# Fitting a nanobody to a winged helix protein

The surface this nanobody covers is built mainly from two helical stretches and the residues beside them. Aromatic and aliphatic side chains form its center, with charged and polar ones around the rim. It belongs to an ArnR1-like winged helix-turn-helix domain-containing protein from a Deltaproteobacteria bacterium.

Target sequence: MGTDIHAARRGLLKFIAKQGGSIPMRELHTHSLVFYQAGHQAFSQIMEGLVADALVAFDEGVFLLTDKGRAALDREEGEER

Starting nanobody: EVQLVESGGGLVQTGGSLRLSCTASGSMLSIKNMGWYRQVPGTQYELVAGILGDGKKKYEDSVKGRFTISRDNAKNTLYLQMNSLKPEDTGMYYCAGVFRKNDSFSWGQGTQVTVSS

Backbone model:
């Protein structure tokens, strides 16, 4: 069974929020591997996408949840698409 | 809908042991990858140990050789056996998992582990 990239993407975004909006890259990568089986290649693809969509910023080895990213999560918590 | 509930935490002296348990309100088979996180309030959550869907185990370096993660699907329980405890192991321990249905990540309310010198 391969990695569901869309599920991993949603899960990684949510986990940054659980960390208070920031997380070191190494910790997020470990979470990605253990909980989504998304290793280096899939993780990089996902995070590049999140950064390109401005949902996450990357600064000095740390991923930061943006206001846009938090708004996207709030819509999902309301069970709305 | 499926809840994860941790238990087994407590106060223990350095060198002691504790066994943490995590029960799922539904079938544990609905959860693929599982693990344990810990946190001292005000700090980042640290992955302590994980057990992947294929049964492979992963441990944070500082607990390797002292902690053992195991999963008993028949008893609907995830365990963390903690031996040779140190004050640095003090924290709130969370059972976590990813659900097969929608790959959502969840964790419980936590159980406190306090290791005194």
């Amino acid at each position: 069974m391969g990695t569901d990239i869309h599920a991993a993407r949603r899960g990684l975004l949510k986990f940054i929020a659980k960390q208070g909006g920031s997380i070191p890259m190494r910790e997020l990568h470990t979470h990605s591997l253990v909980f989504y089986q998304a290793g280096h290649q899939a993780f990089s693809q996902i995070m590049e996408g999140l950064v390109a969509d401005a949902l996450v910023a990357f600064d000095e080895g740390v991923f930061l949840l943006t206001d846009k990213g938090r708004a996207a999560l709030d819509r999902e918590e309301g069970e709305e698409r | 809908e499926v809840q994860l509930v941790e238990s087994g935490g407590g106060l223990v002296q350095t060198g002691g042991s504790l066994r943490l348990s995590c029960t799922a309100s539904g079938s544990m088979l609905s959860i693929k990858n599982m693990g344990w996180y810990r946190q001292v309030p005000g700090t980042q959550y640290e992955l302590v140990a994980g057990i992947l869907g294929d049964g492979k185990k992963k441990y944070e370096d500082s607990v390797k050789g002292r902690f053992t993660i195991s999963r008993d699907n028949a008893k609907n329980t995830l365990y963390l056996q903690m031996n040779s405890l140190k004050p640095e192991d003090t924290g709130m321990y969370y059972c976590a998992g990813v659900f097969r249905k929608n790959d959502s990540f969840s964790w419980g309310q936590g159980t406190q582990v306090t290791v005194s010198s």

Residues are numbered sequentially along each chain, not by an antibody scheme. All structures and outcomes here are computed predictions, and real binding may differ.

At the start, the binder's framework residues Tyr37, Leu47 and Trp107 join its CDR loops in covering target Phe15, Lys18, His31, Val34, Phe35 and Tyr36. Binder Gln44 and Tyr45 form hydrogen bonds at the edge. Each variant is made from, and compared with, the parent sequence, meaning the best design so far.

1. Two CDR3 residues change together, Val98 to Phe and Phe105 to Ile. Val98 rests on target Phe35 and Tyr36, while Phe105 lies against target Phe15, Lys18, His31 and Phe35. The variant is expected to be a weaker binder and is set aside. It has no reliable predicted pose, so its contacts are unknown. Moving aromatic bulk between these positions may spoil the fit, though either change could be responsible.

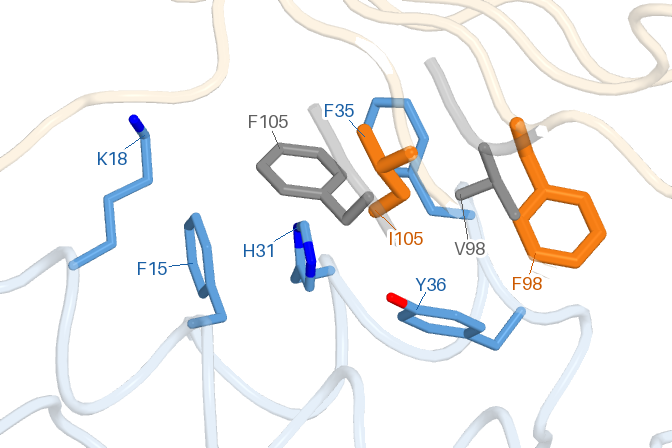
Binder Val98 to Phe and Phe105 to Ile near target Phe15, His31, Phe35 and Tyr36, with old side chains gray, new ones orange and target residues blue. Dashes in these pictures mark polar contacts in a single prediction; the text follows the consensus of the predictions, so the two can differ.

2. Leu52 to Ile in CDR2 is paired with Asn102 to Trp in CDR3. The leucine sits against target Val34, and the asparagine only grazes target Ala7 and Arg10. A weaker binder is expected, and neither change is kept. The complex cannot be placed with confidence. Isoleucine branches closer to the backbone and tryptophan is far bulkier than asparagine, so either might be awkward here.

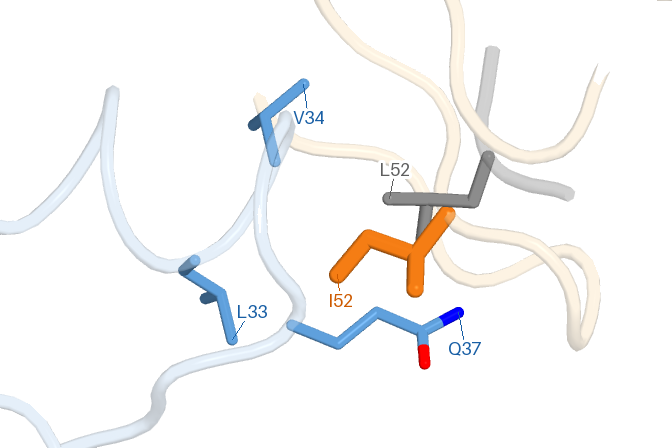
Binder Leu52 to Ile beside target Leu33, Val34 and Gln37.

3. Phe105 to Trp enlarges the CDR3 ring that meets target Phe15, Lys18, His31 and Phe35. This is expected to be a weaker binder, so the parent sequence stands. No dependable pose emerges, but a plausible reading is that the space among these residues is too tight for a double ring.

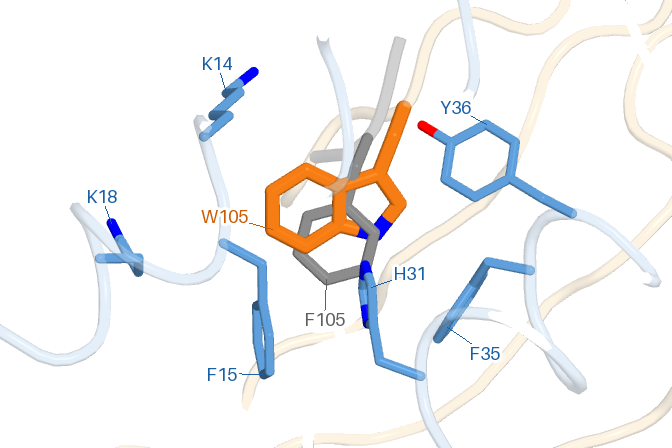
Binder Phe105 to Trp among target Phe15, Lys18, His31 and Phe35.

4. Ala96 to Ser and Ser104 to Gly both fall in CDR3, where the alanine contacts target Phe35 and the serine brushes target Tyr36. The pair is expected to give a weaker binder and is dropped. The pose is again uncertain. A hydroxyl may suit the phenylalanine ring poorly, or glycine may loosen the loop.

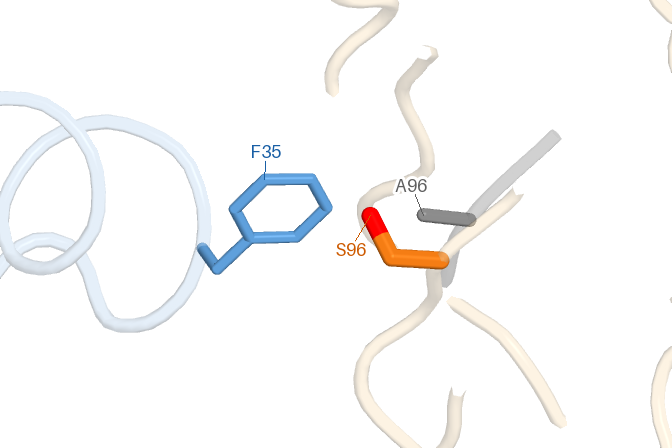
Binder Ala96 to Ser next to target Phe35.

5. Gly35 to Asp adds a charged side chain in CDR1, where the glycine just reaches target Phe35. The expected result is a weaker binder, and glycine stays. Without a trustworthy pose the cause is a guess, but burying a carboxylate beside a hydrophobic ring is usually costly.

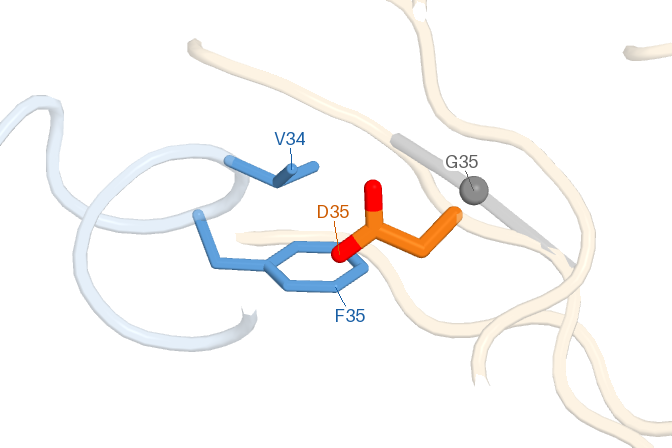
Binder Gly35 to Asp near target Val34 and Phe35, with the variant laid onto the parent sequence's pose.

6. Leu52 to Phe puts an aromatic ring at the CDR2 position that leans on target Val34. This variant is expected to be a weaker binder and goes no further. Its placement on the target is unresolved. A flat, rigid ring may fit this spot less well than leucine does.

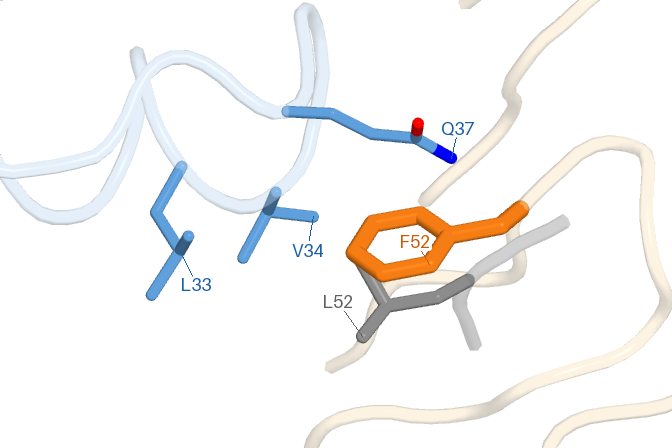
Binder Leu52 to Phe beside target Leu33, Val34 and Gln37.

7. Ala96 to Pro alters the base of CDR3, where alanine touches target Phe35. The variant is expected to be a stronger binder and becomes the parent sequence. Proline keeps the Phe35 contact, and the surrounding interface shifts. Binder Gln44 gains a hydrogen bond to the target Gln19 backbone, binder Leu52 reaches target Leu33, and binder Lys58 reaches target Thr30, while binder Asn33 loses its hold on target Val34 and Phe35. Proline probably helps by restraining the loop while offering the ring a nonpolar surface.

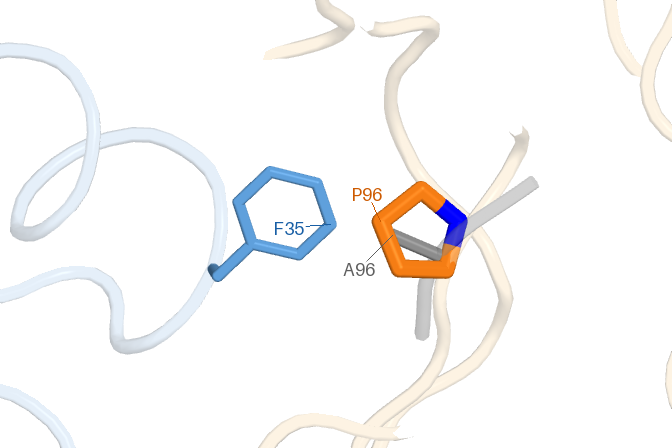
Binder Ala96 to Pro next to target Phe35.

8. Ile51 to Pro in CDR2 comes with Asp103 to Lys in CDR3. Ile51 scarcely meets target Val34. Asp103 lies against target Ala7, forms a salt bridge with target Arg10, and hydrogen bonds through its backbone to target Tyr36. A much weaker binder is expected, and both changes are discarded. There is no credible pose to inspect. Proline could disrupt the strand leading into CDR2, and lysine gives up the salt bridge, but the two effects cannot be separated.

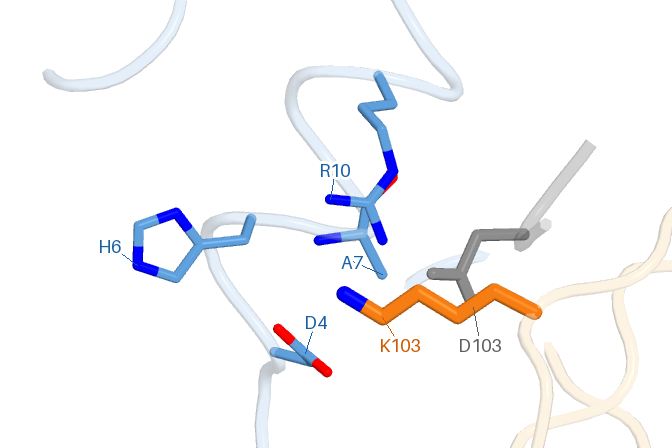
Binder Asp103 to Lys near target Asp4, Ala7 and Arg10, with the variant laid onto the parent sequence's pose.

9. Met34 to Gly in CDR1 accompanies Phe105 to Leu in CDR3. The methionine makes only glancing contact with target Val34 and Phe35, while the phenylalanine presses on target Phe15, His31 and Phe35. This variant is expected to be a much stronger binder, and both changes carry forward. Gly34 remains marginal to the interface, and Leu105 contacts His31 and Phe35. Binder Asn33 regains its hydrogen bond to the Val34 backbone and meets target Gln37. Binder Leu47 settles on Phe35, and binder Lys58 slips off target Thr30. Smaller side chains may let the binder seat better, although this variant cannot divide the credit.

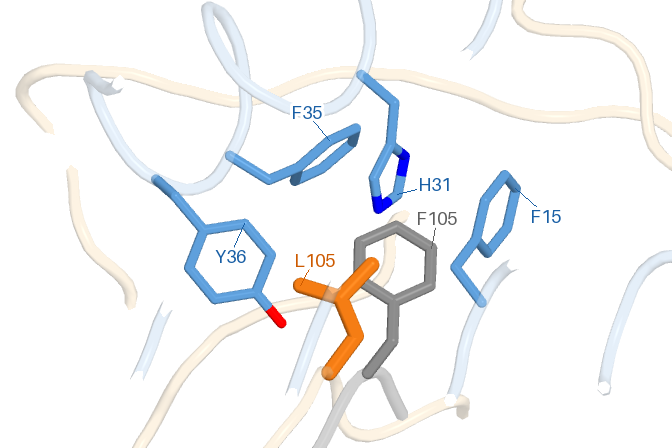
Binder Phe105 to Leu among target Phe15, His31, Phe35 and Tyr36.

10. Val98 to Arg replaces a short CDR3 side chain that now rests on target Tyr36. The prediction is for a stronger binder, so arginine joins the parent sequence. It lies against the same tyrosine, and the contacts alone do not explain the gain. Arginine's long chain and flat, charged tip often pair well with aromatic rings, which may apply here.

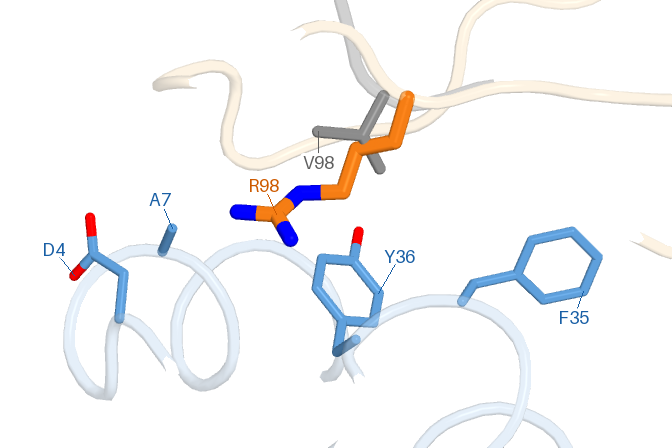
Binder Val98 to Arg near target Asp4, Ala7, Phe35 and Tyr36.

11. Lys58 to Phe changes a CDR2 residue in faint contact with target Thr30 and Leu33. The variant is expected to bind about as well as the parent sequence, which keeps its lysine. The new ring does lie against Leu33, but an extra hydrophobic contact at this edge seems to add little.

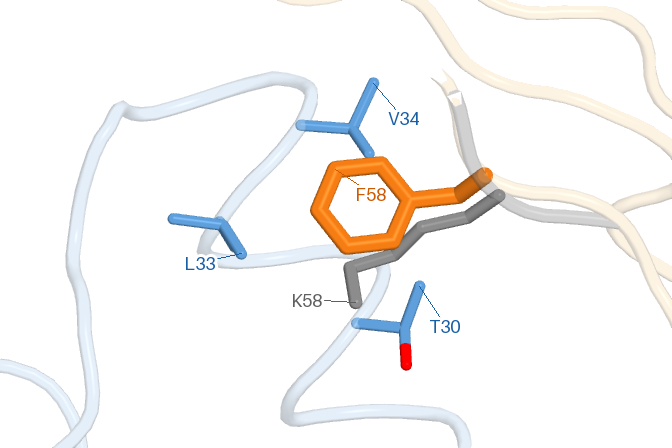
Binder Lys58 to Phe beside target Thr30, Leu33 and Val34.

12. Arg98 to Val and Leu105 to Phe restore two starting residues in CDR3. The arginine has been resting on target Tyr36 and the leucine on target Phe35. Together the changes are expected to make a much weaker binder, and they are rejected. Val98 contacts Phe35, while Phe105 only skims target Lys14 and Phe15. The loss is larger than the earlier gain from Arg98, which suggests that leucine also fits against Phe35 better than phenylalanine does in this setting.

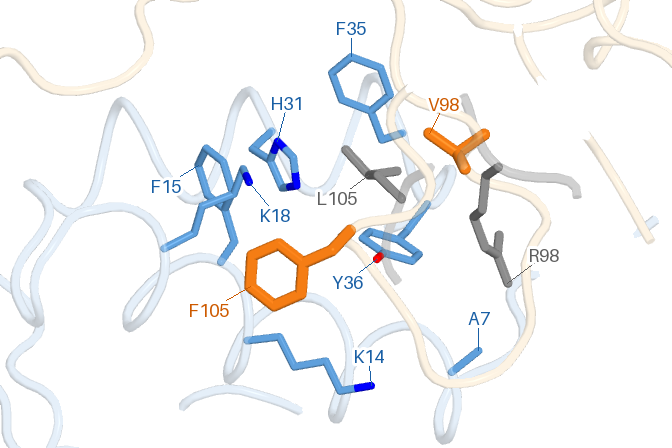
Binder Arg98 to Val and Leu105 to Phe near target Lys14, Phe15, Phe35 and Tyr36.

13. Gly50 to Leu in CDR2 is combined with Asp103 to Arg in CDR3. The glycine hardly reaches target Val34, and the aspartate sits against target Ala7. This is expected to be a stronger binder, and it becomes the parent sequence. Leu50 now covers Val34, while Arg103 lightly touches target Ala7, Arg10 and Tyr36. Binder Asn33 adds a hydrogen bond to the target Leu33 backbone and trades its contact with target Gln37 for one with Val34. Binder Leu52 draws back from Leu33 and Val34. Filling the gap over Val34 is an appealing explanation, but removing a negative charge near target Asp4 could also help.

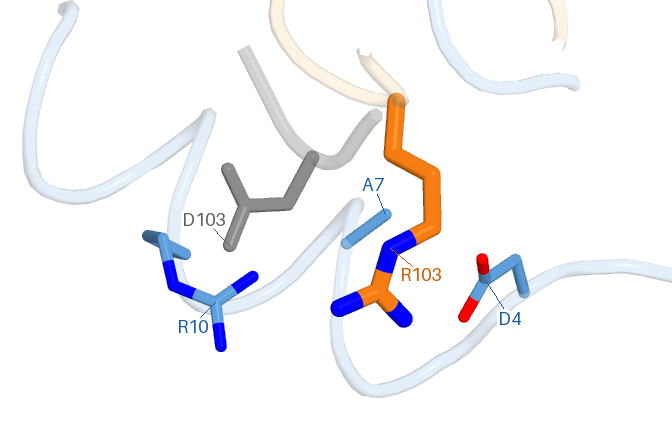
Binder Asp103 to Arg near target Asp4, Ala7 and Arg10, with the old binder laid onto the new pose.

14. Leu52 to Gly removes a CDR2 side chain that by now only brushes target Val34. A much weaker binder is expected, so leucine stays. Glycine makes no lasting target contact, and binder Asn33 loses its hydrogen bonds to the backbone of target Leu33 and Val34. Binder Arg98 gains one to the target Phe35 backbone. Leu52 may matter mainly as a support that holds CDR2 and nearby Asn33 in place.

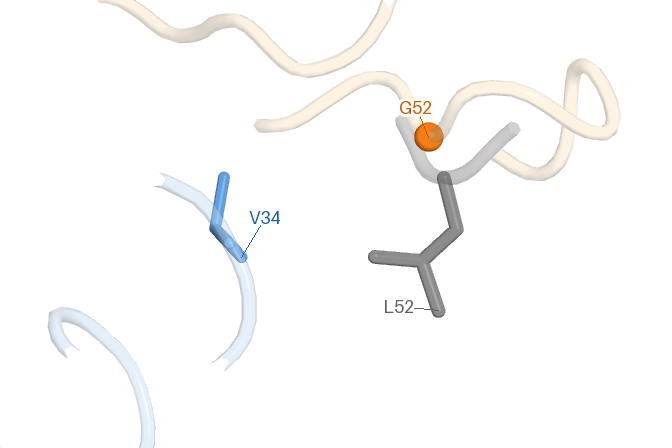
Binder Leu52 to Gly near target Val34.

15. Gly34 to Met returns the original CDR1 residue to a position with minimal contact to target Val34. The variant is expected to be a weaker binder, and glycine is retained. Methionine finds no steady partner on the target. Binder Asn33 loses its bond to the target Leu33 backbone and binder Pro96 comes off target Phe35, although binder Arg98 bonds to the Phe35 backbone. This single change shows that glycine contributes in its own right, probably by letting neighboring residues sit well.

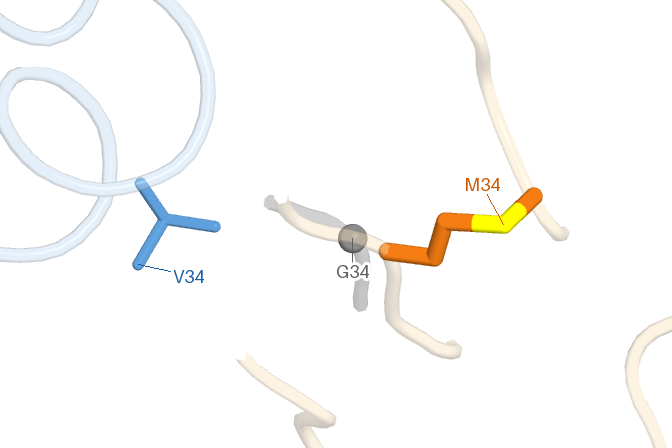
Binder Gly34 to Met near target Val34.

16. Gly34 to Leu in CDR1 is tried with Ser104 to Asp in CDR3. The glycine grazes target Val34, and the serine grazes target Lys14. The expectation is a weaker binder, and the parent sequence is unchanged. Leu34 still hardly meets Val34. Asp104 forms salt bridges with target Arg10 and Lys14 but also approaches the like charge of target Glu80, and binder Arg98 bonds to the target Phe35 backbone. That repulsion, or renewed bulk at binder position 34, may outweigh the salt bridges.

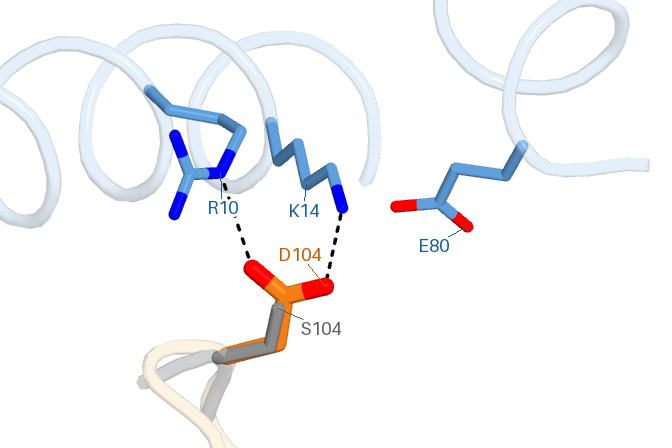
Binder Ser104 to Asp among target Arg10, Lys14 and Glu80.

17. Leu52 to Thr puts a small polar residue in CDR2, where leucine lightly touches target Val34. This is expected to be a weaker binder and is not kept. Threonine has no consistent target contact, and little else changes to explain the loss. Since isoleucine (in a pair), phenylalanine and glycine also fare worse, leucine's particular shape seems to matter.

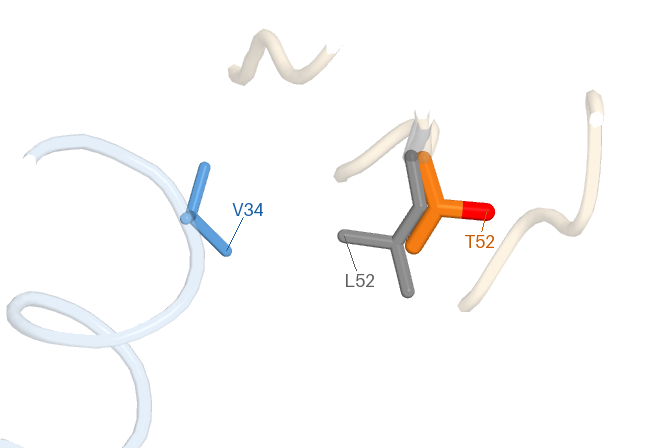
Binder Leu52 to Thr near target Val34.

18. Arg98 to Ser and Leu105 to Glu replace the CDR3 side chains lying on target Tyr36 and Phe35, respectively. The variant is expected to be a much weaker binder, and both changes are abandoned. Ser98 hydrogen bonds to the Phe35 backbone. Glu105 hydrogen bonds to target His31 and Tyr36 and also lies against the tyrosine. These bonds probably cannot repay the loss of nonpolar cover on Phe35 and the cost of bringing a charge into an aromatic patch, though losing the arginine may count too.

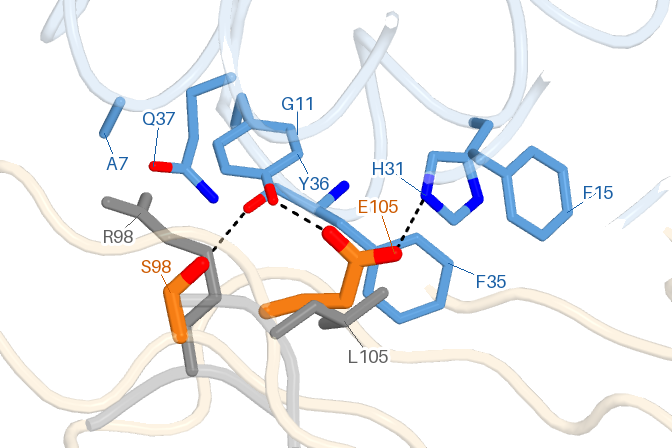
Binder Arg98 to Ser and Leu105 to Glu near target His31, Phe35 and Tyr36.

19. Arg103 to His changes a CDR3 residue in loose contact with target Ala7, Arg10 and Tyr36. The variant is expected to be neither a stronger nor a weaker binder, and arginine remains. Histidine brushes the same residues plus target Glu80, while binder Arg98 bonds to the target Phe35 backbone. This rim position apparently has no particular need for arginine.

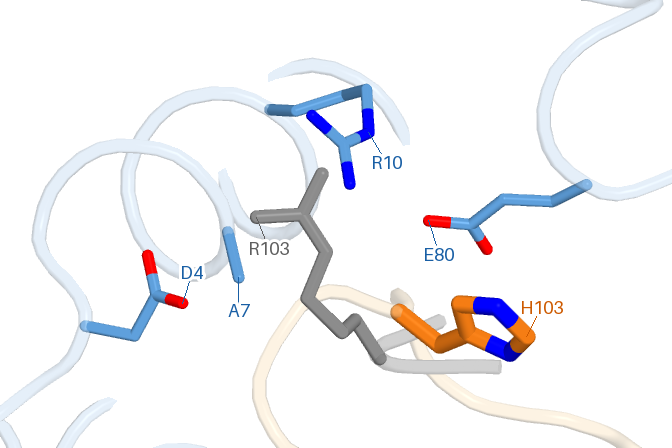
Binder Arg103 to His near target Asp4, Ala7, Arg10 and Glu80.

The best design overall is variant 13, which carries Met34 to Gly, Gly50 to Leu, Ala96 to Pro, Val98 to Arg, Asp103 to Arg and Phe105 to Leu. It is expected to be a much stronger binder than the starting nanobody, and its interface is predicted with confidence.

Final nanobody: EVQLVESGGGLVQTGGSLRLSCTASGSMLSIKNGGWYRQVPGTQYELVALILGDGKKKYEDSVKGRFTISRDNAKNTLYLQMNSLKPEDTGMYYCPGRFRKNRSLSWGQGTQVTVSS

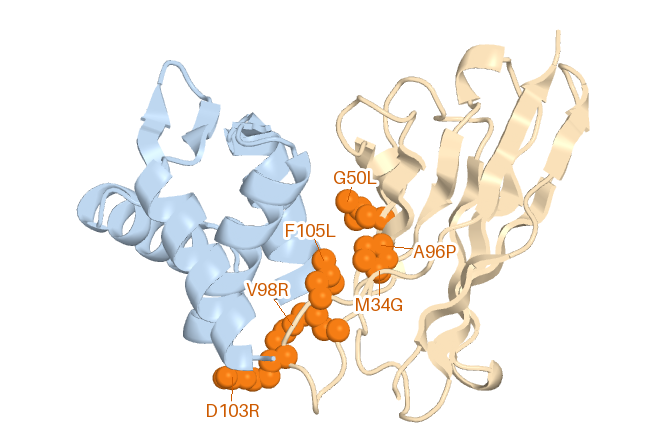
The final complex, with the target pale blue, the binder pale orange, and side chains that differ from the start shown as orange spheres.

For this target, the predictions favor compact, nonpolar cover of Val34 and Phe35, with hydrogen bonds around it. Binder Pro96 and Leu105 lie on target Phe35, Leu50 covers target Val34, and Arg98 rests on target Tyr36. Binder Asn33 bonds to the backbone of target Leu33 and Val34, apparently helped by glycine at binder position 34 and leucine at 52.

The binder's framework supplies the rest, though these residues are never varied. Tyr37 covers target Phe15, His31 and Phe35, and Trp107 covers target Phe15 and Lys18. Gln44 and Tyr45 both hydrogen bond to target Gln19, with Gln44 also bonding to target Ser22.

The predictions disfavor large rings at binder position 105, acidic residues beside target Phe35, bulk at binder position 34 and every replacement tried for Leu52. Binder positions 58 and 103 tolerate some variation. New salt bridges and hydrogen bonds are a poor guide by themselves, since several variants gain them and are still expected to be weaker binders.